Target, guanylate kinase: MVQKGPRPLVLCGPSGSGKSTLLKRLLKEFPDKFGFSVSHTTRAPRPGEKDGIHYHFTNKDDMLAAIEKGEFLETATFSGNMYGTSKKAVEHVRRTGRICVLDIEMEGVKQVKKTDLDPLLVFVMPPSIEELERRLRARNTEQEDALKKRLETAKREIEFGKF

Starting nanobody: QVKLQESGGGLVQPGGSLRLSCASSVPILSFNAMGWYRQAPGKQRELVAGITNIGITAYADSVKGRFTISRDDAKNTVFLQMNSLTTEDTAVYYCNAVIVLRRFKLDYWGQGTQVTVSS

Predicted structure:
Amino acid sequence: MVQKGPRPLVLCGPSGSGKSTLLKRLLKEFPDKFGFSVSHTTRAPRPGEKDGIHYHFTNKDDMLAAIEKGEFLETATFSGNMYGTSKKAVEHVRRTGRICVLDIEMEGVKQVKKTDLDPLLVFVMPPSIEELERRLRARNTEQEDALKKRLETAKREIEFGKF
Amino acid sequence: QVKLQESGGGLVQPGGSLRLSCASSVPILSFNAMGWYRQAPGKQRELVAGITNIGITAYADSVKGRFTISRDDAKNTVFLQMNSLTTEDTAVYYCNAVIVLRRFKLDYWGQGTQVTVSS
Repeated sequence: MVQKGPRPLVLCGPSGSGKSTLLKRLLKEFPDKFGFSVSHTTRAPRPGEKDGIHYHFTNKDDMLAAIEKGEFLETATFSGNMYGTSKKAVEHVRRTGRICVLDIEMEGVKQVKKTDLDPLLVFVMPPSIEELERRLRARNTEQEDALKKRLETAKREIEFGKF
Repeated sequence: QVKLQESGGGLVQPGGSLRLSCASSVPILSFNAMGWYRQAPGKQRELVAGITNIGITAYADSVKGRFTISRDDAKNTVFLQMNSLTTEDTAVYYCNAVIVLRRFKLDYWGQGTQVTVSS
């Protein structure tokens, strides 16, 4: 692996913890320092999404074949669909001298840590579980069961970030 | 603060051309993709053209061959060259920039510029 360019920045933390707010602030203060790669996914495009622009849309068989060939830095299953960060996409960003920003789940973080990219991990912690719940309830009108599942996922991510 | 400012709209006759510009207050290499959407009266906003940070383009079928999206990274500007315009192209055109991360995305929108194709 060619080790040219800045260390990737991996944002960790549950949905609602303030990752998007942090990124907005980073872009405001350092508008020329960051870059982003287009992820692969096996989910179907949503209305308004285009292949190659928003995601590289693919299928499970093709993605498994690409994993076998070593084309991904990390992959994970999320809500029944596979997602991945390709080596080429990250190298493309790094060659421009920009910090590649990744927002990936715990499984992916463990994979990227094993690479020689030397990622910088930033865990974004909500002030409390109670505040996280308040933010999630204020954002949408999801059914109580869906909200409870999101909160349980968030608790596991907070425990992961402590290590 | 990220701001997108469109310009270049106006009144044009059928068969005519316009070039839209979208200037960004931040380097456009910071976005995964930028593009143009349009909304005609009584219709939903629809994607017209998009361009990624590595230059891959996509177009709506209704504009293929007539419209060309391009970017100038040094000027932090994305352009839409619109040729062979018809009355069906009349709409407000919005610049969009997007950062897509796995578990959230950031969308930025301009205020829109009116394009009117009328004889």

Both chains are numbered sequentially, without antibody numbering. The site spans the target's Lys19–Leu27 helix, strands carrying Glu74 and Asp103, loops around Phe36 and Ile53, and a helix bearing His92. Nothing here is measured in a lab: structures and outcomes alike are computed. Each step is compared with the working design, the best so far.

## Step 1: T52F

Q: The binder's Thr52, in CDR2, rests on target Ile53. Would T52F be worth keeping?

A: No, predicted binding declines. Phe52 lies against target Gly52 instead, suggesting the ring is too bulky for threonine's place.

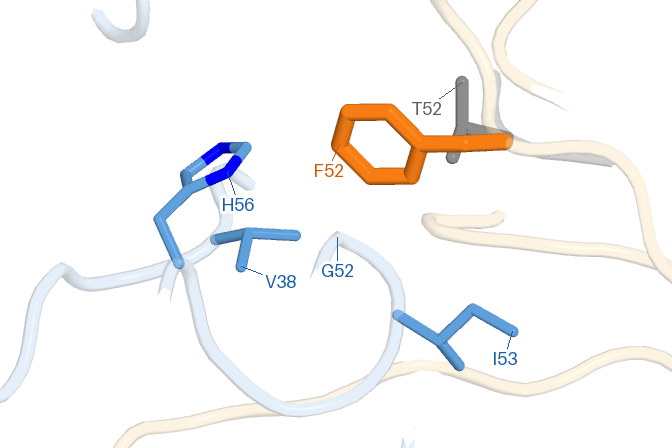
T52F near target Gly52 and Ile53, with the old side chain gray, the new one orange and target residues blue. These views use one predicted model apiece and draw its polar contacts as dashes; the text follows the consensus of the predictions, so the two can differ.

## Step 2: I99L

Q: In CDR3, binder Ile99 touches target Leu27 and Phe36. How would I99L affect the bound state?

A: The modelled complex is destabilised. Leu99 reaches only Phe36, and binder Asn32 loses its hydrogen bond to that residue's backbone. Branching position probably matters on this hydrophobic patch.

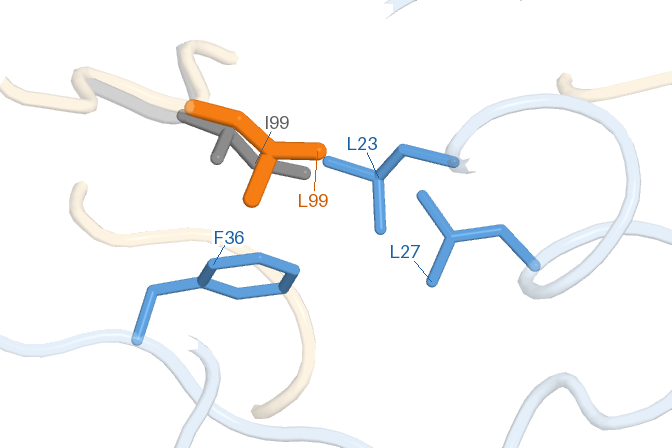
I99L beside target Leu27 and Phe36.

## Step 3: T52S

Q: Binder Thr52 still sits against target Ile53. How does T52S look?

A: Promising: predicted binding improves, and the swap stays. Ser52 keeps Ile53, while binder Ile56 gains target Gly52. Dropping a methyl may let CDR2 settle closer.

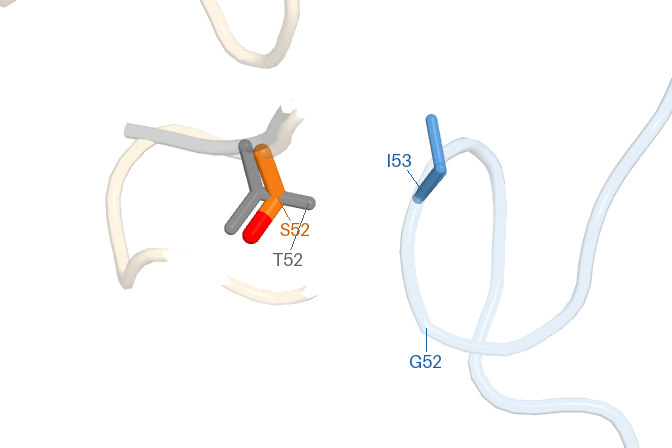
T52S with target Gly52 and Ile53.

## Step 4: N32E and A58G

Q: Binder Asn32, in CDR1, hydrogen-bonds to the backbone of target Phe36 and Ser37; binder Ala58 touches target Lys50. Does the nanobody bind better with N32E and A58G?

A: No, it is predicted to bind worse. Glu32 trades those bonds for contact with target Val38, and Gly58 only grazes target Ile53. A carboxylate may sit poorly beside hydrophobic Val38, though either swap could be responsible.

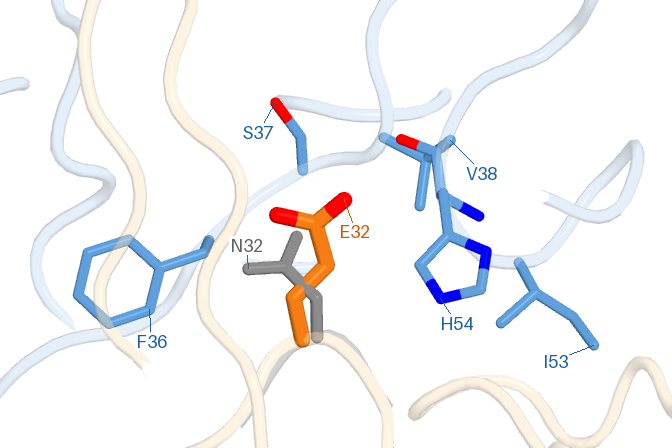
N32E near target Phe36, Ser37 and Val38.

## Step 5: I54E

Q: Binder Ile54 leans on target His92. Could I54E give a tighter hold?

A: Yes, the computed hold tightens, and Glu54 is kept. It retains His92 and hydrogen-bonds to target His56, while binder Asn53's backbone bonds to His92. These histidines seem to welcome a polar partner.

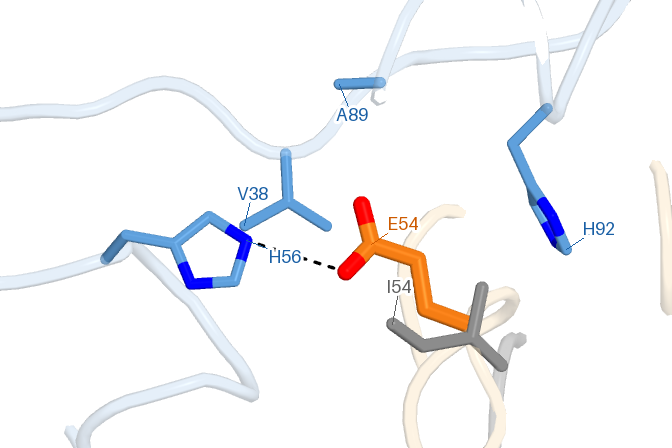
I54E with target His56 and His92.

## Step 6: S30Y and Y59W

Q: Binder Ser30 hydrogen-bonds to target Pro31's backbone, and binder Tyr59 brushes target Lys50. Are S30Y and Y59W worth adopting?

A: No, predicted binding falls. Tyr30 bonds to target Leu27's backbone instead and lies against Pro31, which binder Val26 loses. Trp59 remains marginal. The ring at 30 may displace CDR1, but the swaps are not separated.

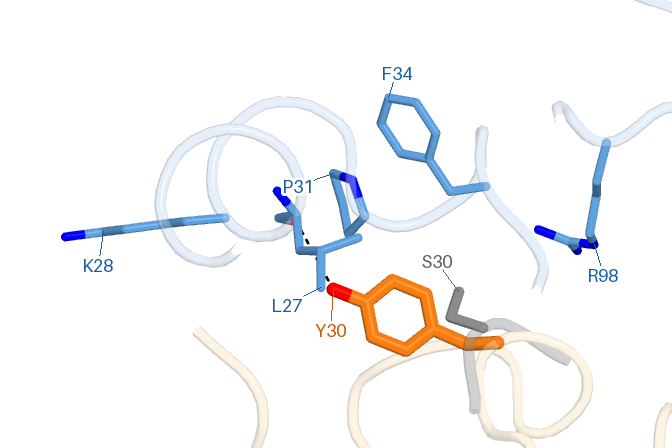
S30Y beside target Leu27 and Pro31.

## Step 7: V100I and R103T

Q: Binder Val100 touches target His54 and Tyr55. Binder Arg103 forms salt bridges with target Asp103 and Glu157, bonds to the backbone of Gly13 and Ile104, and lies near Lys19. What do V100I and R103T do to the bound state?

A: They stabilise it in the prediction, and both stay. Ile100 keeps the same partners. Thr103 hydrogen-bonds to target Lys19 and Asp103 and touches Phe78. Replacing repulsion from Lys19 with a hydrogen bond plausibly outweighs the lost salt bridges, although Ile100 may contribute.

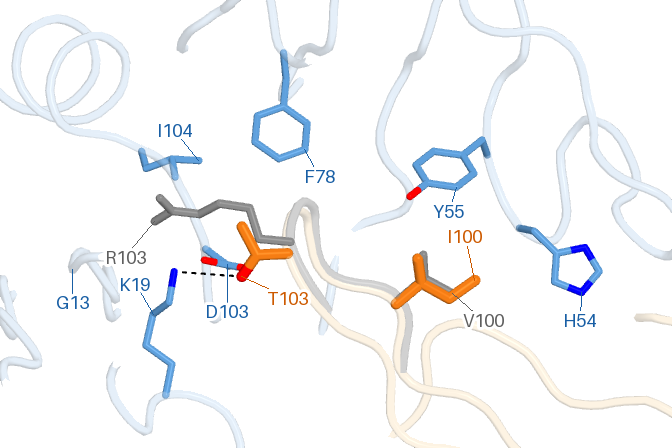
R103T and V100I among target Lys19, His54, Tyr55, Phe78 and Asp103.

## Step 8: R102Y and F104R

Q: Binder Arg102 forms salt bridges with target Glu74 and Glu105; binder Phe104 covers target Lys19, Ser20, Leu23 and Asp103. How do R102Y and F104R look?

A: Poor; modelled binding deteriorates. Tyr102 hydrogen-bonds to Glu74 but cannot form salt bridges, and Arg104 only bonds to Ser20. Binder Thr103 loses its hydrogen bonds too. Lost charge pairing and lost packing may both count.

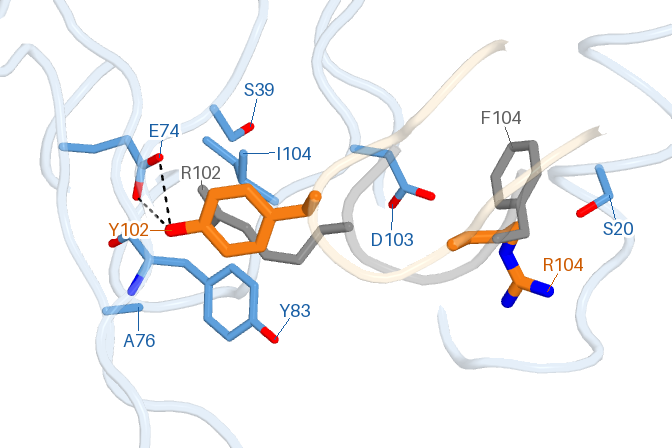
R102Y and F104R near target Ser20, Glu74 and Asp103.

## Step 9: L29D and E54Y

Q: Binder Leu29 rests on target Thr96 and Arg98; binder Glu54 touches target Val38 and His92 and bonds to His56. Is binding better with L29D and E54Y?

A: No, it is predicted to be far worse. Asp29 forms a salt bridge with Arg98 but leaves Thr96. Tyr54 gains target Ala89 and loses the His56 bond. Binder Ser30 and Ser52 also lose bonds to the target's backbone, suggesting both loops are disturbed.

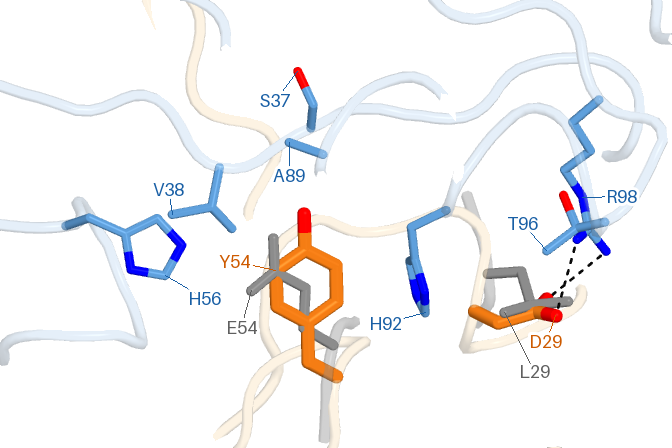
E54Y and L29D around target His56, Ala89, His92, Thr96 and Arg98.

## Step 10: L29E and I100F

Q: Binder Leu29 touches target Thr96 and Arg98, and binder Ile100 meets target His54 and Tyr55. Could L29E and I100F tighten the hold?

A: No, the expected hold is looser. Glu29 keeps only Arg98, while Phe100 adds target Glu49. Both acids tried at 29 lose Thr96, hinting that leucine's packing matters, though neither is tested alone.

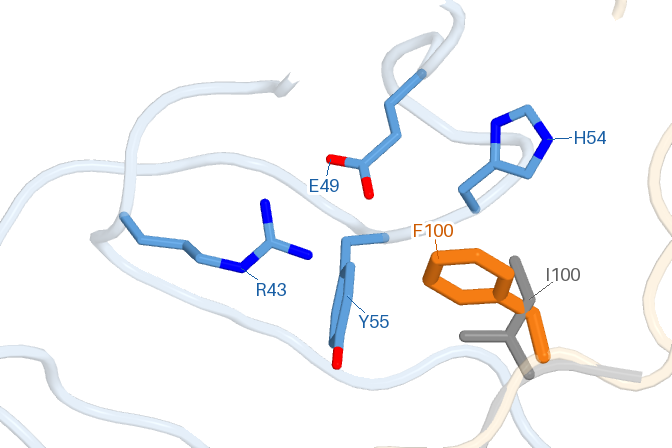
I100F with target Glu49, His54 and Tyr55.

## Step 11: A58G

Q: Binder Ala58 touches target Lys50 and Ile53. Is A58G alone worth keeping?

A: Not especially; predicted binding barely changes, so Ala58 stays. Gly58 hardly reaches Ile53, but binder Tyr59's backbone gains a possibly compensating bond to Lys50. This points to N32E as step 4's likelier problem.

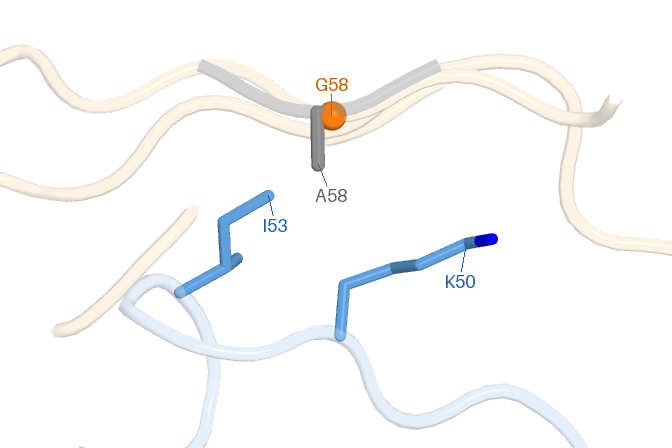
A58G near target Lys50 and Ile53.

## Step 12: L101M and L106G

Q: Binder Leu101 contacts target Phe36 and Asp103; binder Leu106 lies on target Leu23 and Lys24. How do L101M and L106G affect the bound state?

A: It is predicted to be less stable. Met101 adds target Val101 and Leu102, but Gly106 makes no lasting contact. Uncovering the helix probably costs more than any gain from methionine.

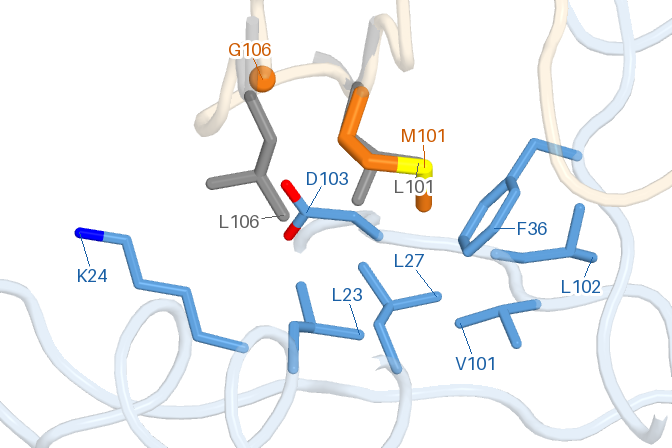
L101M and L106G with target Leu23, Lys24, Phe36, Val101 and Leu102.

## Step 13: T103S

Q: Binder Thr103 bonds to target Lys19 and Asp103 and touches Phe78. How does T103S look?

A: Unremarkable, with computed binding about level; Thr103 remains. Ser103 keeps the hydrogen bonds and loses Phe78, so the hydroxyl seems to matter more than the methyl.

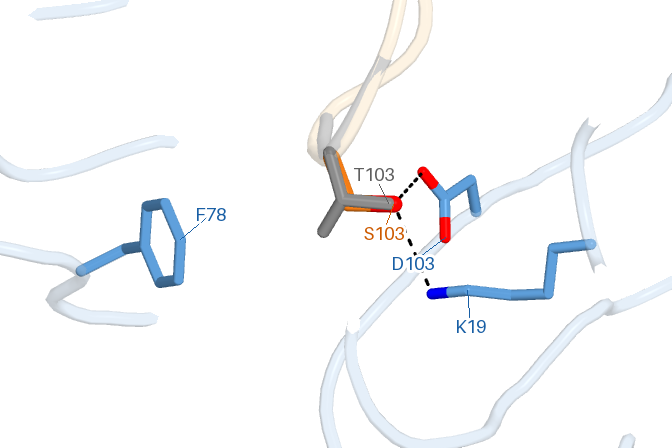
T103S among target Lys19, Phe78 and Asp103.

## Step 14: N32T and Y59H

Q: Binder Asn32 now touches target Phe36 and bonds to Ser37's backbone; binder Tyr59 skims target Lys50. Is binding better with N32T and Y59H?

A: Yes, the prediction is better, and both join the working design. Thr32 moves onto target Val38, while His59 stays peripheral. Glu32 also reached Val38, so a small, uncharged side chain may be what suits it, but the credit cannot be divided.

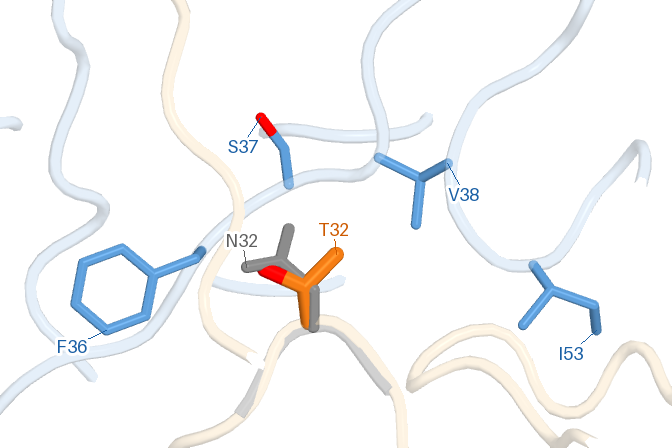
N32T near target Phe36, Ser37 and Val38.

## Step 15: G50N and I100V

Q: Binder Gly50 scarcely meets target Ile53, and binder Ile100 touches target His54 and Tyr55. Could G50N and I100V give a firmer hold?

A: No, the modelled hold loosens. Asn50 presses on Ile53 and Val100 keeps its partners, but binder Thr32, Ala33 and Glu54 each lose a contact. Crowding at 50, the smaller valine, or both could explain it.

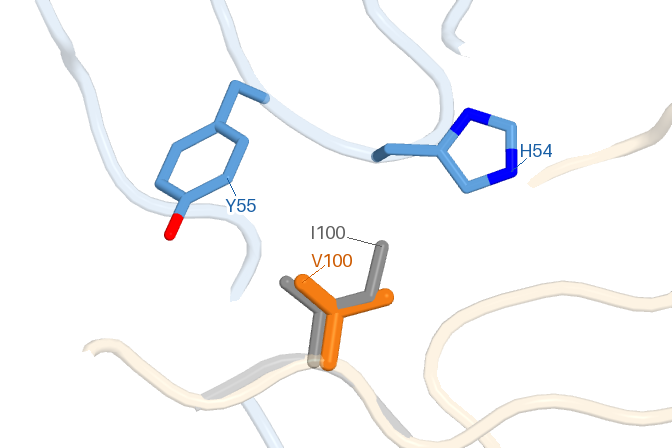
I100V against target His54 and Tyr55.

## Step 16: T57I

Q: Binder Thr57 only grazes target Ile53. Would T57I be worth adopting?

A: Not really; predicted binding hardly moves, and Thr57 stays. Ile57 is equally marginal, so its added hydrophobic surface probably goes unused.

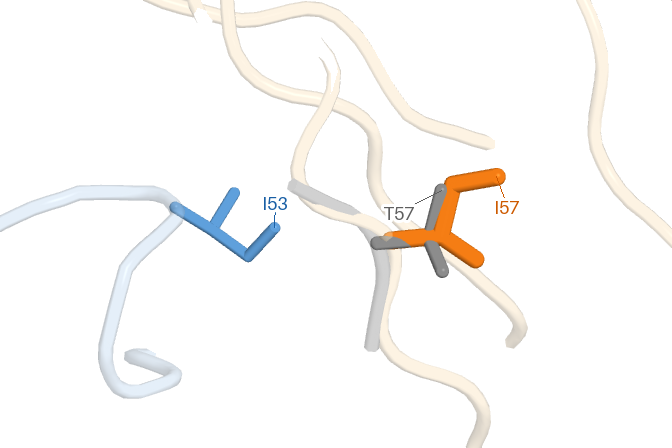
T57I near target Ile53.

## Step 17: H59Y and F104I

Q: Binder His59 brushes target Lys50; binder Phe104 covers target Lys19, Ser20, Leu23 and Asp103. What do H59Y and F104I do to the bound state?

A: Its computed stability is about the same, so neither is kept. Tyr59 stays peripheral. Ile104 keeps phenylalanine's partners and adds a backbone bond to Asp103, suggesting that hydrophobic cover matters more than the ring.

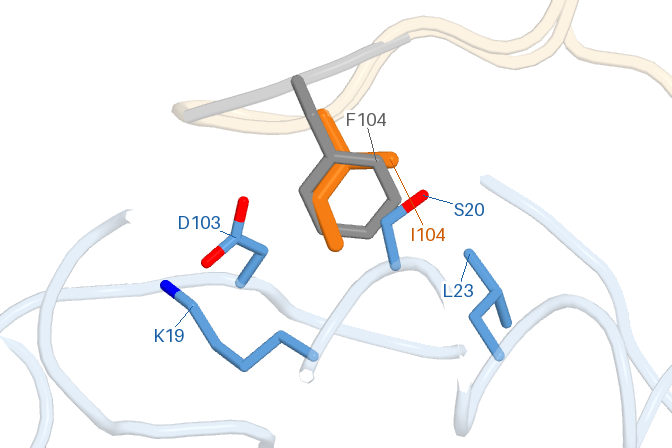
F104I with target Lys19, Ser20, Leu23 and Asp103.

## The resulting design

The best design carries N32T, T52S, I54E, Y59H, V100I and R103T. Its modelled interface is confident, and it is predicted to bind far better than the start.

Final sequence: QVKLQESGGGLVQPGGSLRLSCASSVPILSFTAMGWYRQAPGKQRELVAGISNEGITAHADSVKGRFTISRDDAKNTVFLQMNSLTTEDTAVYYCNAVIILRTFKLDYWGQGTQVTVSS

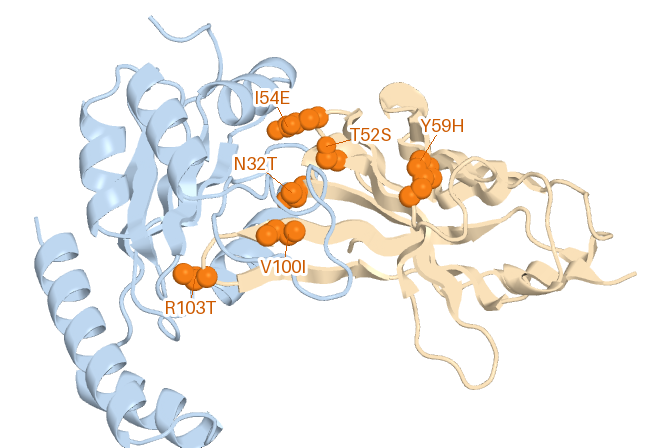
The whole final complex, target pale blue and binder pale orange, with changed side chains as orange spheres.

## What this target wants

The predictions favor a CDR3 with arginine at 102 for target Glu74 and Glu105, and a small hydroxyl side chain at 103 bridging target Lys19 and Asp103. Around these, they favor hydrophobic residues: Ile99 and Leu101 on target Phe36, Ile100 on target His54 and Tyr55, and Phe104 (or isoleucine) and Leu106 on the Leu23 helix.

In the other loops, they favor serine at 52 beside target Ile53, glutamate at 54 for target His56 and His92, and probably Leu29, Ser30 and Thr32. Binder positions 57 to 59 appear tolerant.

They disfavor phenylalanine at 52 and leucine at 99. On the weaker evidence of paired swaps, they also disfavor acids at 29 or 32, rings at 30, 54, 100 or 102, asparagine at 50, arginine at 103 or 104, and glycine at 106.